# Reading a minibinder's interface with a DUF402 protein

The starting design is an 85-residue minibinder that lays its first helix across strands and loops of its target, a DUF402 domain-containing protein from Actinomycetes. All structures and effects on binding described here are computed predictions, not laboratory measurements.

Target: MLHRTGQWCPGRRVGEVVAYDVRILPEYQVVGRPTIDRSYLLLDQGIQLTRPVVFEGAVEGWWYVDLVEVEHTEAGLVVHDLYVDFLVPPGADRHFILDLDELGDALRDGKITPAQCATVLTTTQRFVDRHLRGSEEGSVDPPLQFPPASIAPLEALPCFLEPSGT

Starting design: KSRRYGRYLLKRMKKVLEILVEEAERDPEIDLVVRAINNDGSVVYEVRMEQGQLRRKLEGVKEWMEEMFSRGLTRQVQGVPRRRR

Modelled complex:
């Protein structure tokens, strides 16, 4: 996986989910706090979930969700941000959709195509309906949980990064 | 490379602060304290954001965060809701 930092990050795929680890920069590390972010890329949904280790205090345990486009290359998967993000507190009893106005500006300015914008809007609505609404509204299917149950096998895996060489 | 990751974390922390301000605006008994923290956990920057000042001070904090990032002095930033004294 190529992280937004320009780093190739190790990970593992189970089904349609890829998990990968990135070490946060030393200047953001706090003694006694975790130093590794694990991200979960849901390939079939076009989203990425992270529970950032820098989220503490009032936002401890909150999830950051990115809408993404994945590029498949010979070197691996490359993640491209698609403007819209979510913040989701634990339990998902509320959520915050971010940067819809930036998406609109990007379309108006010609920075994205109408097809890309339609995909972002569809993915946003589908994610909300699937995982962020108390489950029974507008669907005959069983409720889906948040975080999506598909990440559970990857959450338990040991760190993918090598220990520091000390 | 490290500036890209630093930029990414900066964006995330700004979005978190915006949400905390929005929530504080709905509760007149809450002030918001923004802190920047050293690696040892000590506080190196702190601003208290009271009702009526939340948006103006949020913009000042964002400007401060950008200035520190441009100087290579970026630190972890957190928002702490506090009951009004």

Along the binder's first helix, Y5 and L9 rest against a target patch that includes I24, L25 and Y28. Binder R12 forms a salt bridge with target D37, and binder K15 with target D85 and D99. Further along, binder M13, V16, I19 and L20 cover a hydrophobic surface made by target F55, V59, W62, L87 and F96. The binder's N39 loop and third strand add further contacts.

Each step applies swaps to the binder and compares the result with the incumbent, the best design so far.

## 1. S2->L and K15->L

In the first helix, S2 grazes target L25, while K15 pairs with target D85 and D99 and leans on target L98. Computed binding goes down sharply, and the starting design stays.

The variant has no reliable pose. Leucine cannot balance two carboxylates, so the missing lysine is the likelier cause, although the swaps are not tested separately.

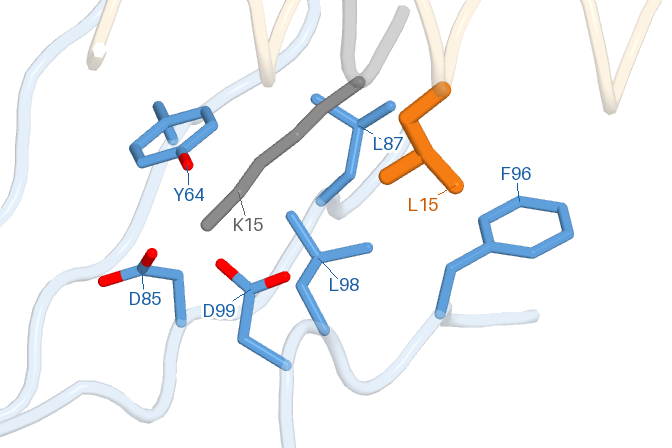
K15->L near target D85, L98 and D99, with the old side chain gray, the new one orange and target residues blue. Only one of the repeated predictions is pictured each time, with dashes for its possible hydrogen bonds; the discussion ignores those that don't recur across predictions.

## 2. I19->V and N38->A

Binder I19 sits against target W62 and F96, and loop residue N38 brushes target V30. The modelled interface improves, and both swaps carry forward.

V19 keeps both aromatic partners and adds target L87, while A38 remains peripheral. Binder E23 also reaches target F96. A smaller side chain may let the helix settle more snugly, though the alanine could contribute too.

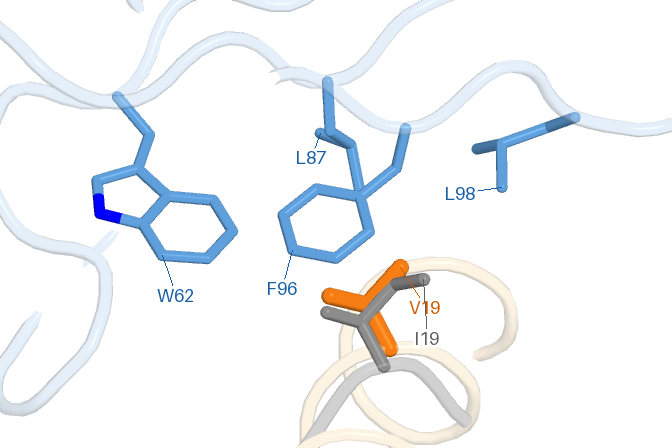
I19->V among target W62, L87, F96 and L98.

## 3. N39->R and R75->L

Binder N39 hydrogen-bonds to the backbone of target P26, Q29 and V31. R75, in the binder's third strand, lightly contacts target E27 and Y28. The pair is predicted to be beneficial and enters the incumbent.

R39 retains only the main-chain bond to target V31 from that network, but lies against target E27. L75 skims target V54. Elsewhere, binder L20 gains target A58 and W62, and binder F69 meets target Y28, while binder Q76 loses contacts. The benefit may come from this broader resettling.

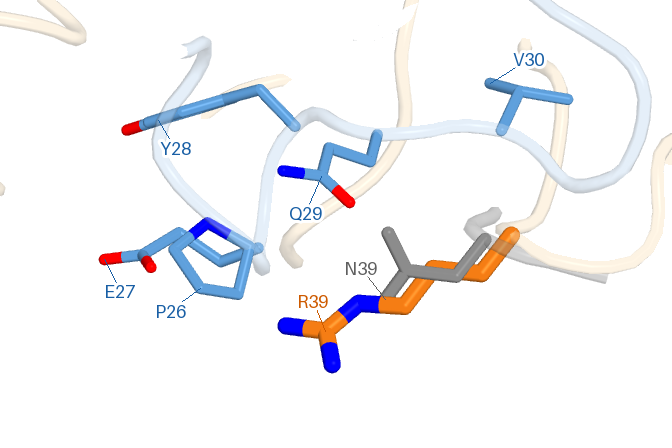
N39->R beside target P26, E27 and Q29.

## 4. R4->Q and F69->G

Binder R4 touches target T5 and hydrogen-bonds to its backbone, while F69, in the binder's second helix, rests on target Y28. The change is predicted to be neutral, so the incumbent stands.

Neither new residue holds a steady target contact, and binder R12 loses a salt bridge to target D66. These interactions appear dispensable in this setting.

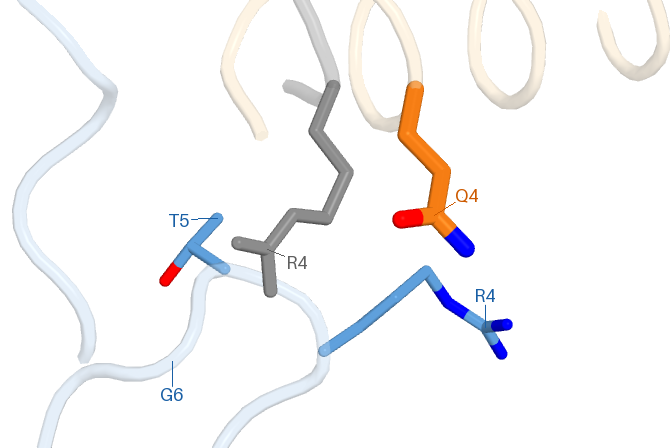
Binder R4->Q next to target R4, T5 and G6.

## 5. Y8->Q, R12->E and I37->L

Binder Y8 lies against target H3 and R4. Binder R12, although near the positive target R4, pairs with target D66 and contacts target Y64. I37, in the binder's first strand, grazes target V30. The modelled interaction gets much weaker, and the swaps are dropped.

Q8 scarcely reaches target R4, E12 keeps only target Y64, and L37 stays marginal. Placing an acid near target D66 while removing an aromatic ring plausibly explains the loss.

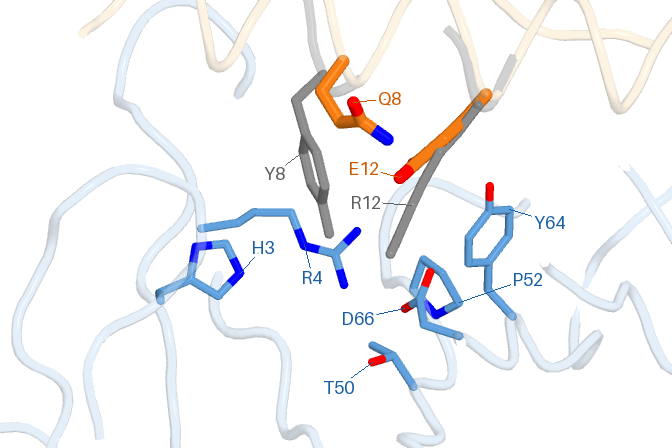
R12->E and Y8->Q with target H3, R4, Y64 and D66.

## 6. R4->K and A38->G

Binder R4 bonds to the backbone of target T5, and A38 sits at the fringe of target V30. Computed binding is essentially unchanged, and the incumbent remains.

K4 bonds to the backbone of target R4 instead, and G38 is as peripheral as alanine. Trading one backbone partner for its neighbour probably costs little.

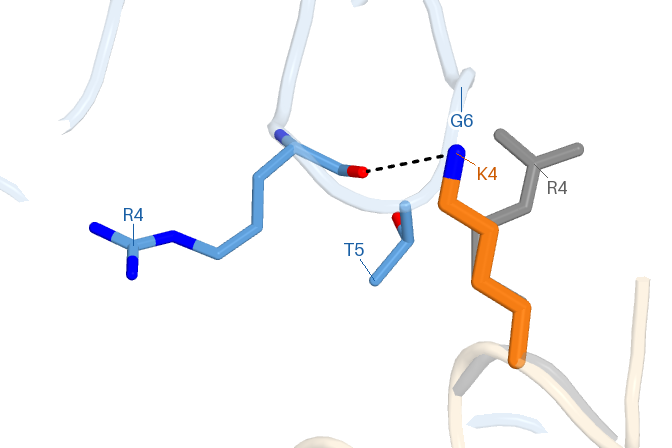
Binder R4->K alongside target R4, T5 and G6.

## 7. L9->F and L20->F

Binder L9 nestles against target Y28 and V54, and L20 against target A58, V59 and W62. The modelled interface deteriorates severely, so both leucines stay.

F9 loses target Y28 and F20 loses target W62. The main-chain bond between binder V77 and target A58 also disappears. The rigid rings may fit poorly at one or both sites: a larger hydrophobic residue need not make more contact.

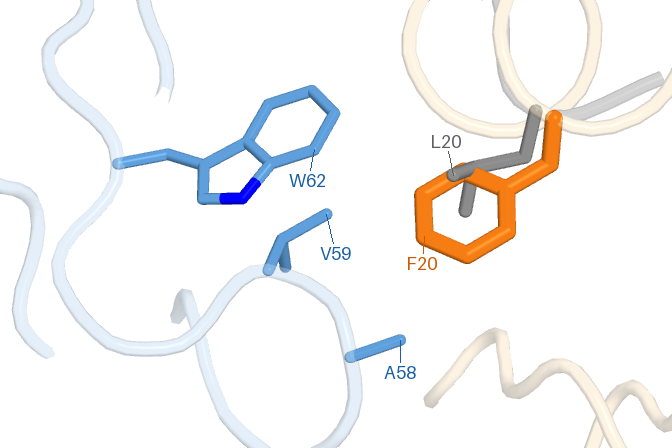
L20->F against target A58, V59 and W62.

## 8. Y5->F, R39->N and F69->V

Binder Y5 contacts target T5, I24, L25 and Y28. R39 touches target E27 and bonds to target V31, and F69 meets target Y28. Together the swaps are predicted to boost binding, giving a new incumbent.

F5 keeps the same partners. The restored N39 adds hydrogen bonds to the backbone of target P26, E27 and Q29, and V69 both touches target Y28 and bonds to it through its own backbone. These bonds may help, but no swap is isolated, and step 3 improves while removing this same asparagine.

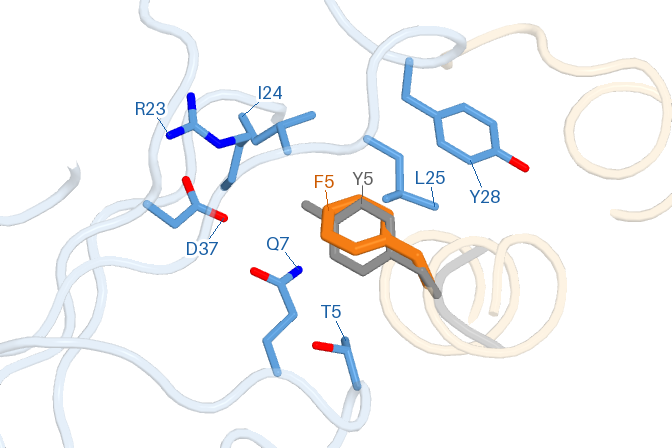
Y5->F surrounded by target T5, I24, L25 and Y28.

## 9. R4->M and V19->R

Binder R4 rests on target T5, and V19 on target W62, L87 and F96. This combination is predicted to be strongly deleterious and is set aside.

The binder can no longer be placed with confidence. Pushing a long, charged side chain into a hydrophobic patch is the likely problem, though a cost from M4 cannot be excluded.

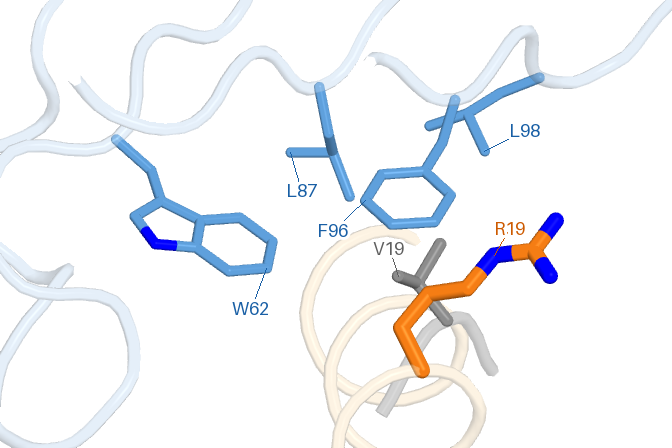
V19->R with target W62, L87, F96 and L98.

## 10. A38->F and V69->M

Binder A38 just reaches target V30, while V69 contacts target Y28 through packing and a backbone hydrogen bond. The modelled interaction holds level, leaving the incumbent in place.

M69 preserves both interactions, and F38 gains nothing despite its size. Position 38 seems too peripheral for its side chain to matter much, and a backbone bond can survive a change of residue.

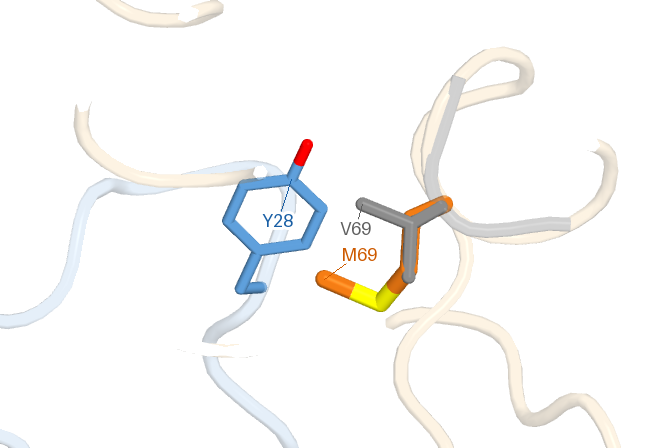
V69->M beside target Y28.

## 11. V19->M, N39->W and L73->M

Binder V19 covers target W62, L87 and F96, N39 bonds to the target backbone between P26 and V31, and loop residue L73 brushes target Y28. Computed binding goes down steeply, and nothing carries forward.

M19 and M73 keep their predecessors' partners. W39 holds on to target V31 but loses the other hydrogen bonds, and binder L20 parts from target V59 and W62. Extra bulk at 19 or 39 may shift the helix off its hydrophobic seat.

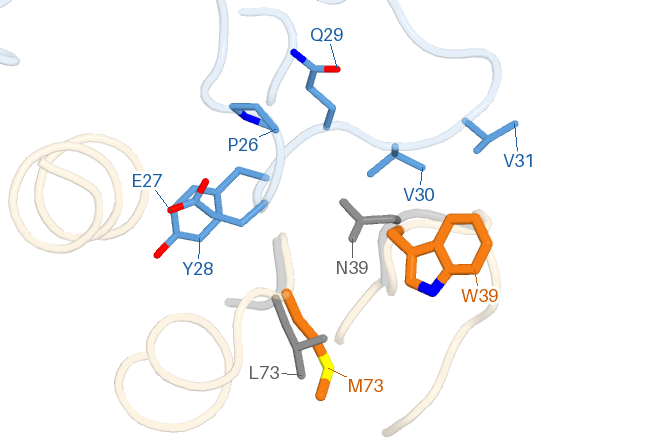
N39->W and L73->M along target P26 through V31.

## 12. R4->Y and G41->L

Binder R4 lies on target T5, and loop residue G41 skirts target V30. The pair is predicted to diminish binding greatly, so the incumbent is retained.

No dependable pose emerges, so contacts cannot explain the result. Glycine allows backbone angles that leucine disfavors, making loop distortion one possibility.

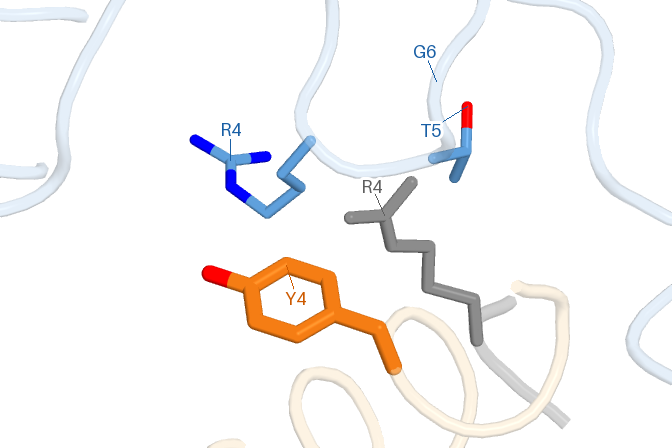
Binder R4->Y near target R4, T5 and G6.

## 13. L9->K, K15->I and V77->L

Binder L9 touches target Y28 and V54. K15 bridges target D85 and D99 and hydrogen-bonds to target Y64, while V77 shares a main-chain bond with target A58. The modelled interaction gets far weaker, and the variant is discarded.

Its placement is too uncertain to read contacts from. As in step 1, the acidic site loses its lysine, and here a charge also enters a hydrophobic position. Either could be costly.

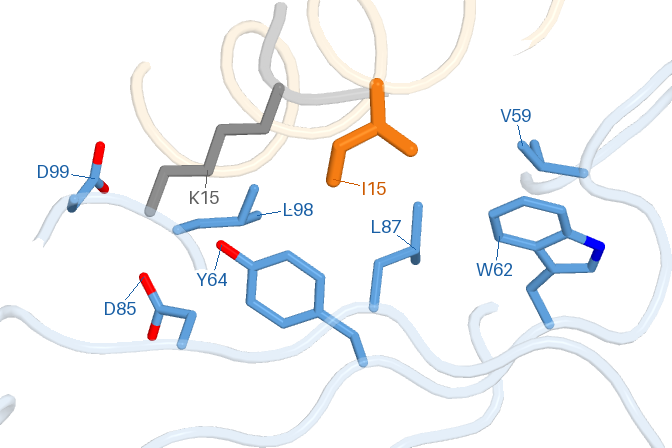
K15->I among target Y64, D85, L98 and D99.

## 14. N39->M and Q78->D

Binder N39 bonds to the backbone of target P26, E27, Q29 and V31, and third-strand Q78 touches target G57. The swaps are predicted to be neutral and are not kept.

M39 retains the main-chain bond to target V31 and leans on target E27. D78 keeps target G57 and adds a hydrogen bond to the backbone of target A58. Either the asparagine's extra bonds are worth little, or the new one compensates.

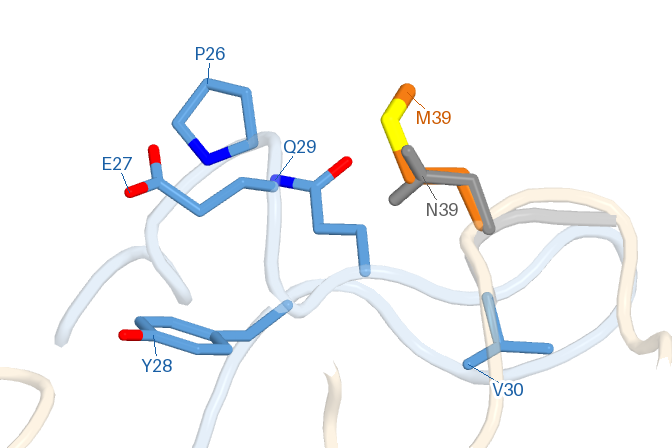
N39->M next to target P26, E27 and Q29.

## 15. L9->I, L20->P and Q76->R

Binder L9 meets target Y28 and V54, L20 covers target A58, V59 and W62, and Q76 rests on target E56. The modelled interface deteriorates badly, and the incumbent holds.

There is no trustworthy pose. Proline lacks the amide hydrogen that a helix uses for its internal bonds, so P20 is the leading suspect, although the other swaps may contribute.

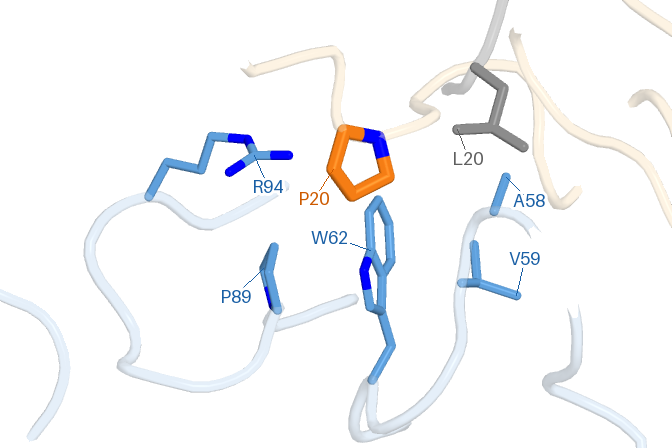
L20->P laid onto the incumbent's pose, near target A58, V59 and W62.

## 16. R4->S and D40->M

Binder R4 contacts target T5, and loop residue D40 grazes target V31. These swaps are predicted to be highly deleterious and are left behind.

The complex has no convincing arrangement, and the modest original contacts do not explain why. Position 4 accepts glutamine and lysine, which hints at the loop swap, as in step 12, without isolating it.

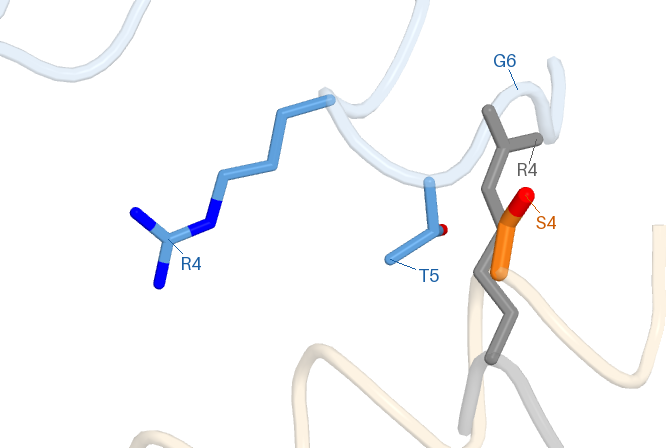
Binder R4->S beside target R4, T5 and G6.

## 17. K1->L and F5->Y

At the binder's N-terminus, K1 brushes target L25, while F5 sits among target T5, I24, L25 and Y28. Computed binding stays about the same, as does the incumbent's place.

L1 now rests against target L25, and Y5 keeps all the ring's partners. The site appears to accept either aromatic residue, which cautions against crediting step 8 to phenylalanine alone.

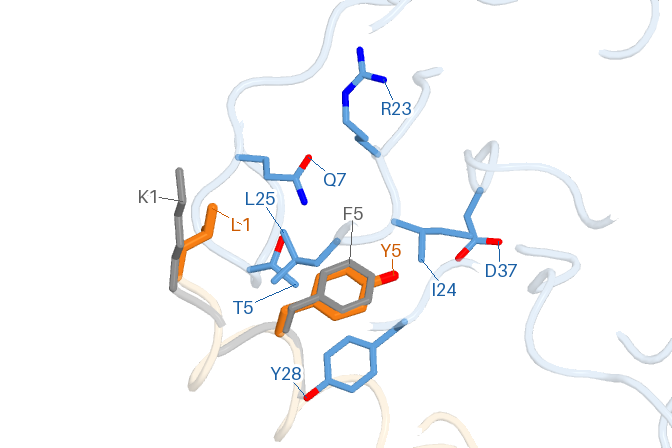
F5->Y and K1->L with target T5, I24, L25 and Y28.

## 18. M13->I and G72->R

Binder M13 spans target V54 and F55, and loop residue G72 lightly touches target E27 and Y28. The pair is predicted to diminish binding severely and is not adopted.

R72 gains contacts along target E27 to Q29, including a hydrogen bond to the backbone. However, I13 loses target F55, and binder L20 loses target A58 and W62. New contacts at the edge apparently cannot repay poorer packing along the helix.

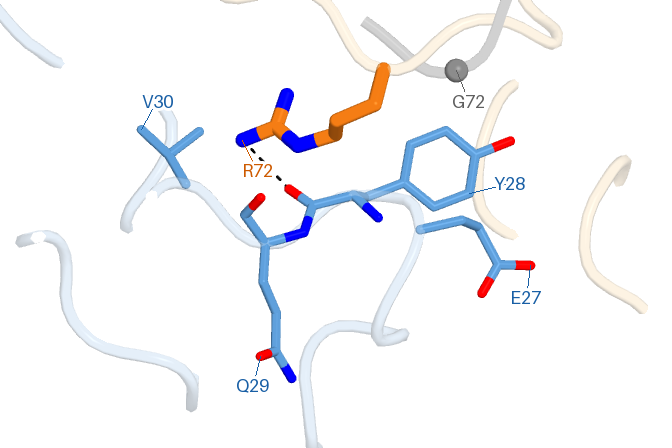
G72->R alongside target E27, Y28, Q29 and V30.

## The final design and what the target wants

The best design is the incumbent from step 8, with far stronger predicted binding than the start. It carries Y5->F, I19->V, N38->A, F69->V and R75->L, with position 39 back at asparagine.

Final design: KSRRFGRYLLKRMKKVLEVLVEEAERDPEIDLVVRAIANDGSVVYEVRMEQGQLRRKLEGVKEWMEEMVSRGLTLQVQGVPRRRR

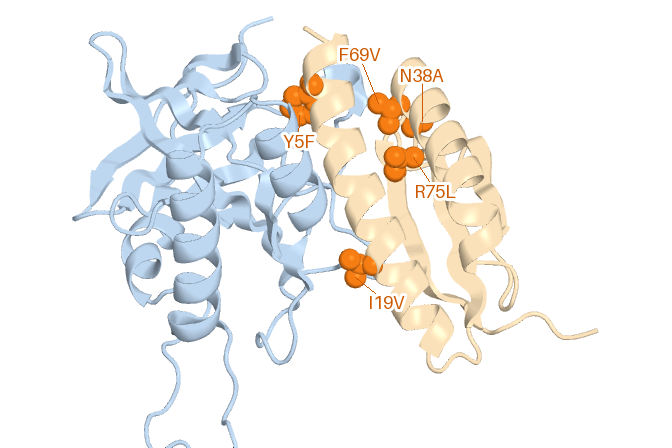
The final complex, with the target pale blue, the binder pale orange and side chains that differ from the start as orange spheres.

Because swaps always come in groups, preferences at single positions are inferences. The predictions favor an interface carried by the binder's first helix, with positive side chains facing the target's acids: binder K15 at target D85 and D99, and binder R12 at target D66. Further salt bridges join binder K11 to target D81 and binder E23 to target R94.

Around these charges, the predictions favor well-fitted hydrophobic residues on the binder: aromatic rings at 5 and 8, leucines at 9 and 20, methionine at 13 and compact valines at 16 and 19. Main-chain bonds from binder 39 and 77 to target V31 and A58 support the helix. Binder positions 38 and 69 tolerate varied side chains, and 39 accepts asparagine, arginine or methionine.

The predictions disfavor removing the binder's positive charges at 12 and 15, placing charge or extra bulk at 9, 19 or 20, and putting proline in the helix. Tryptophan at 39, isoleucine at 13 and replacement of binder D40, G41 or G72 also accompany large computed losses, so even loop residues with little target contact deserve care.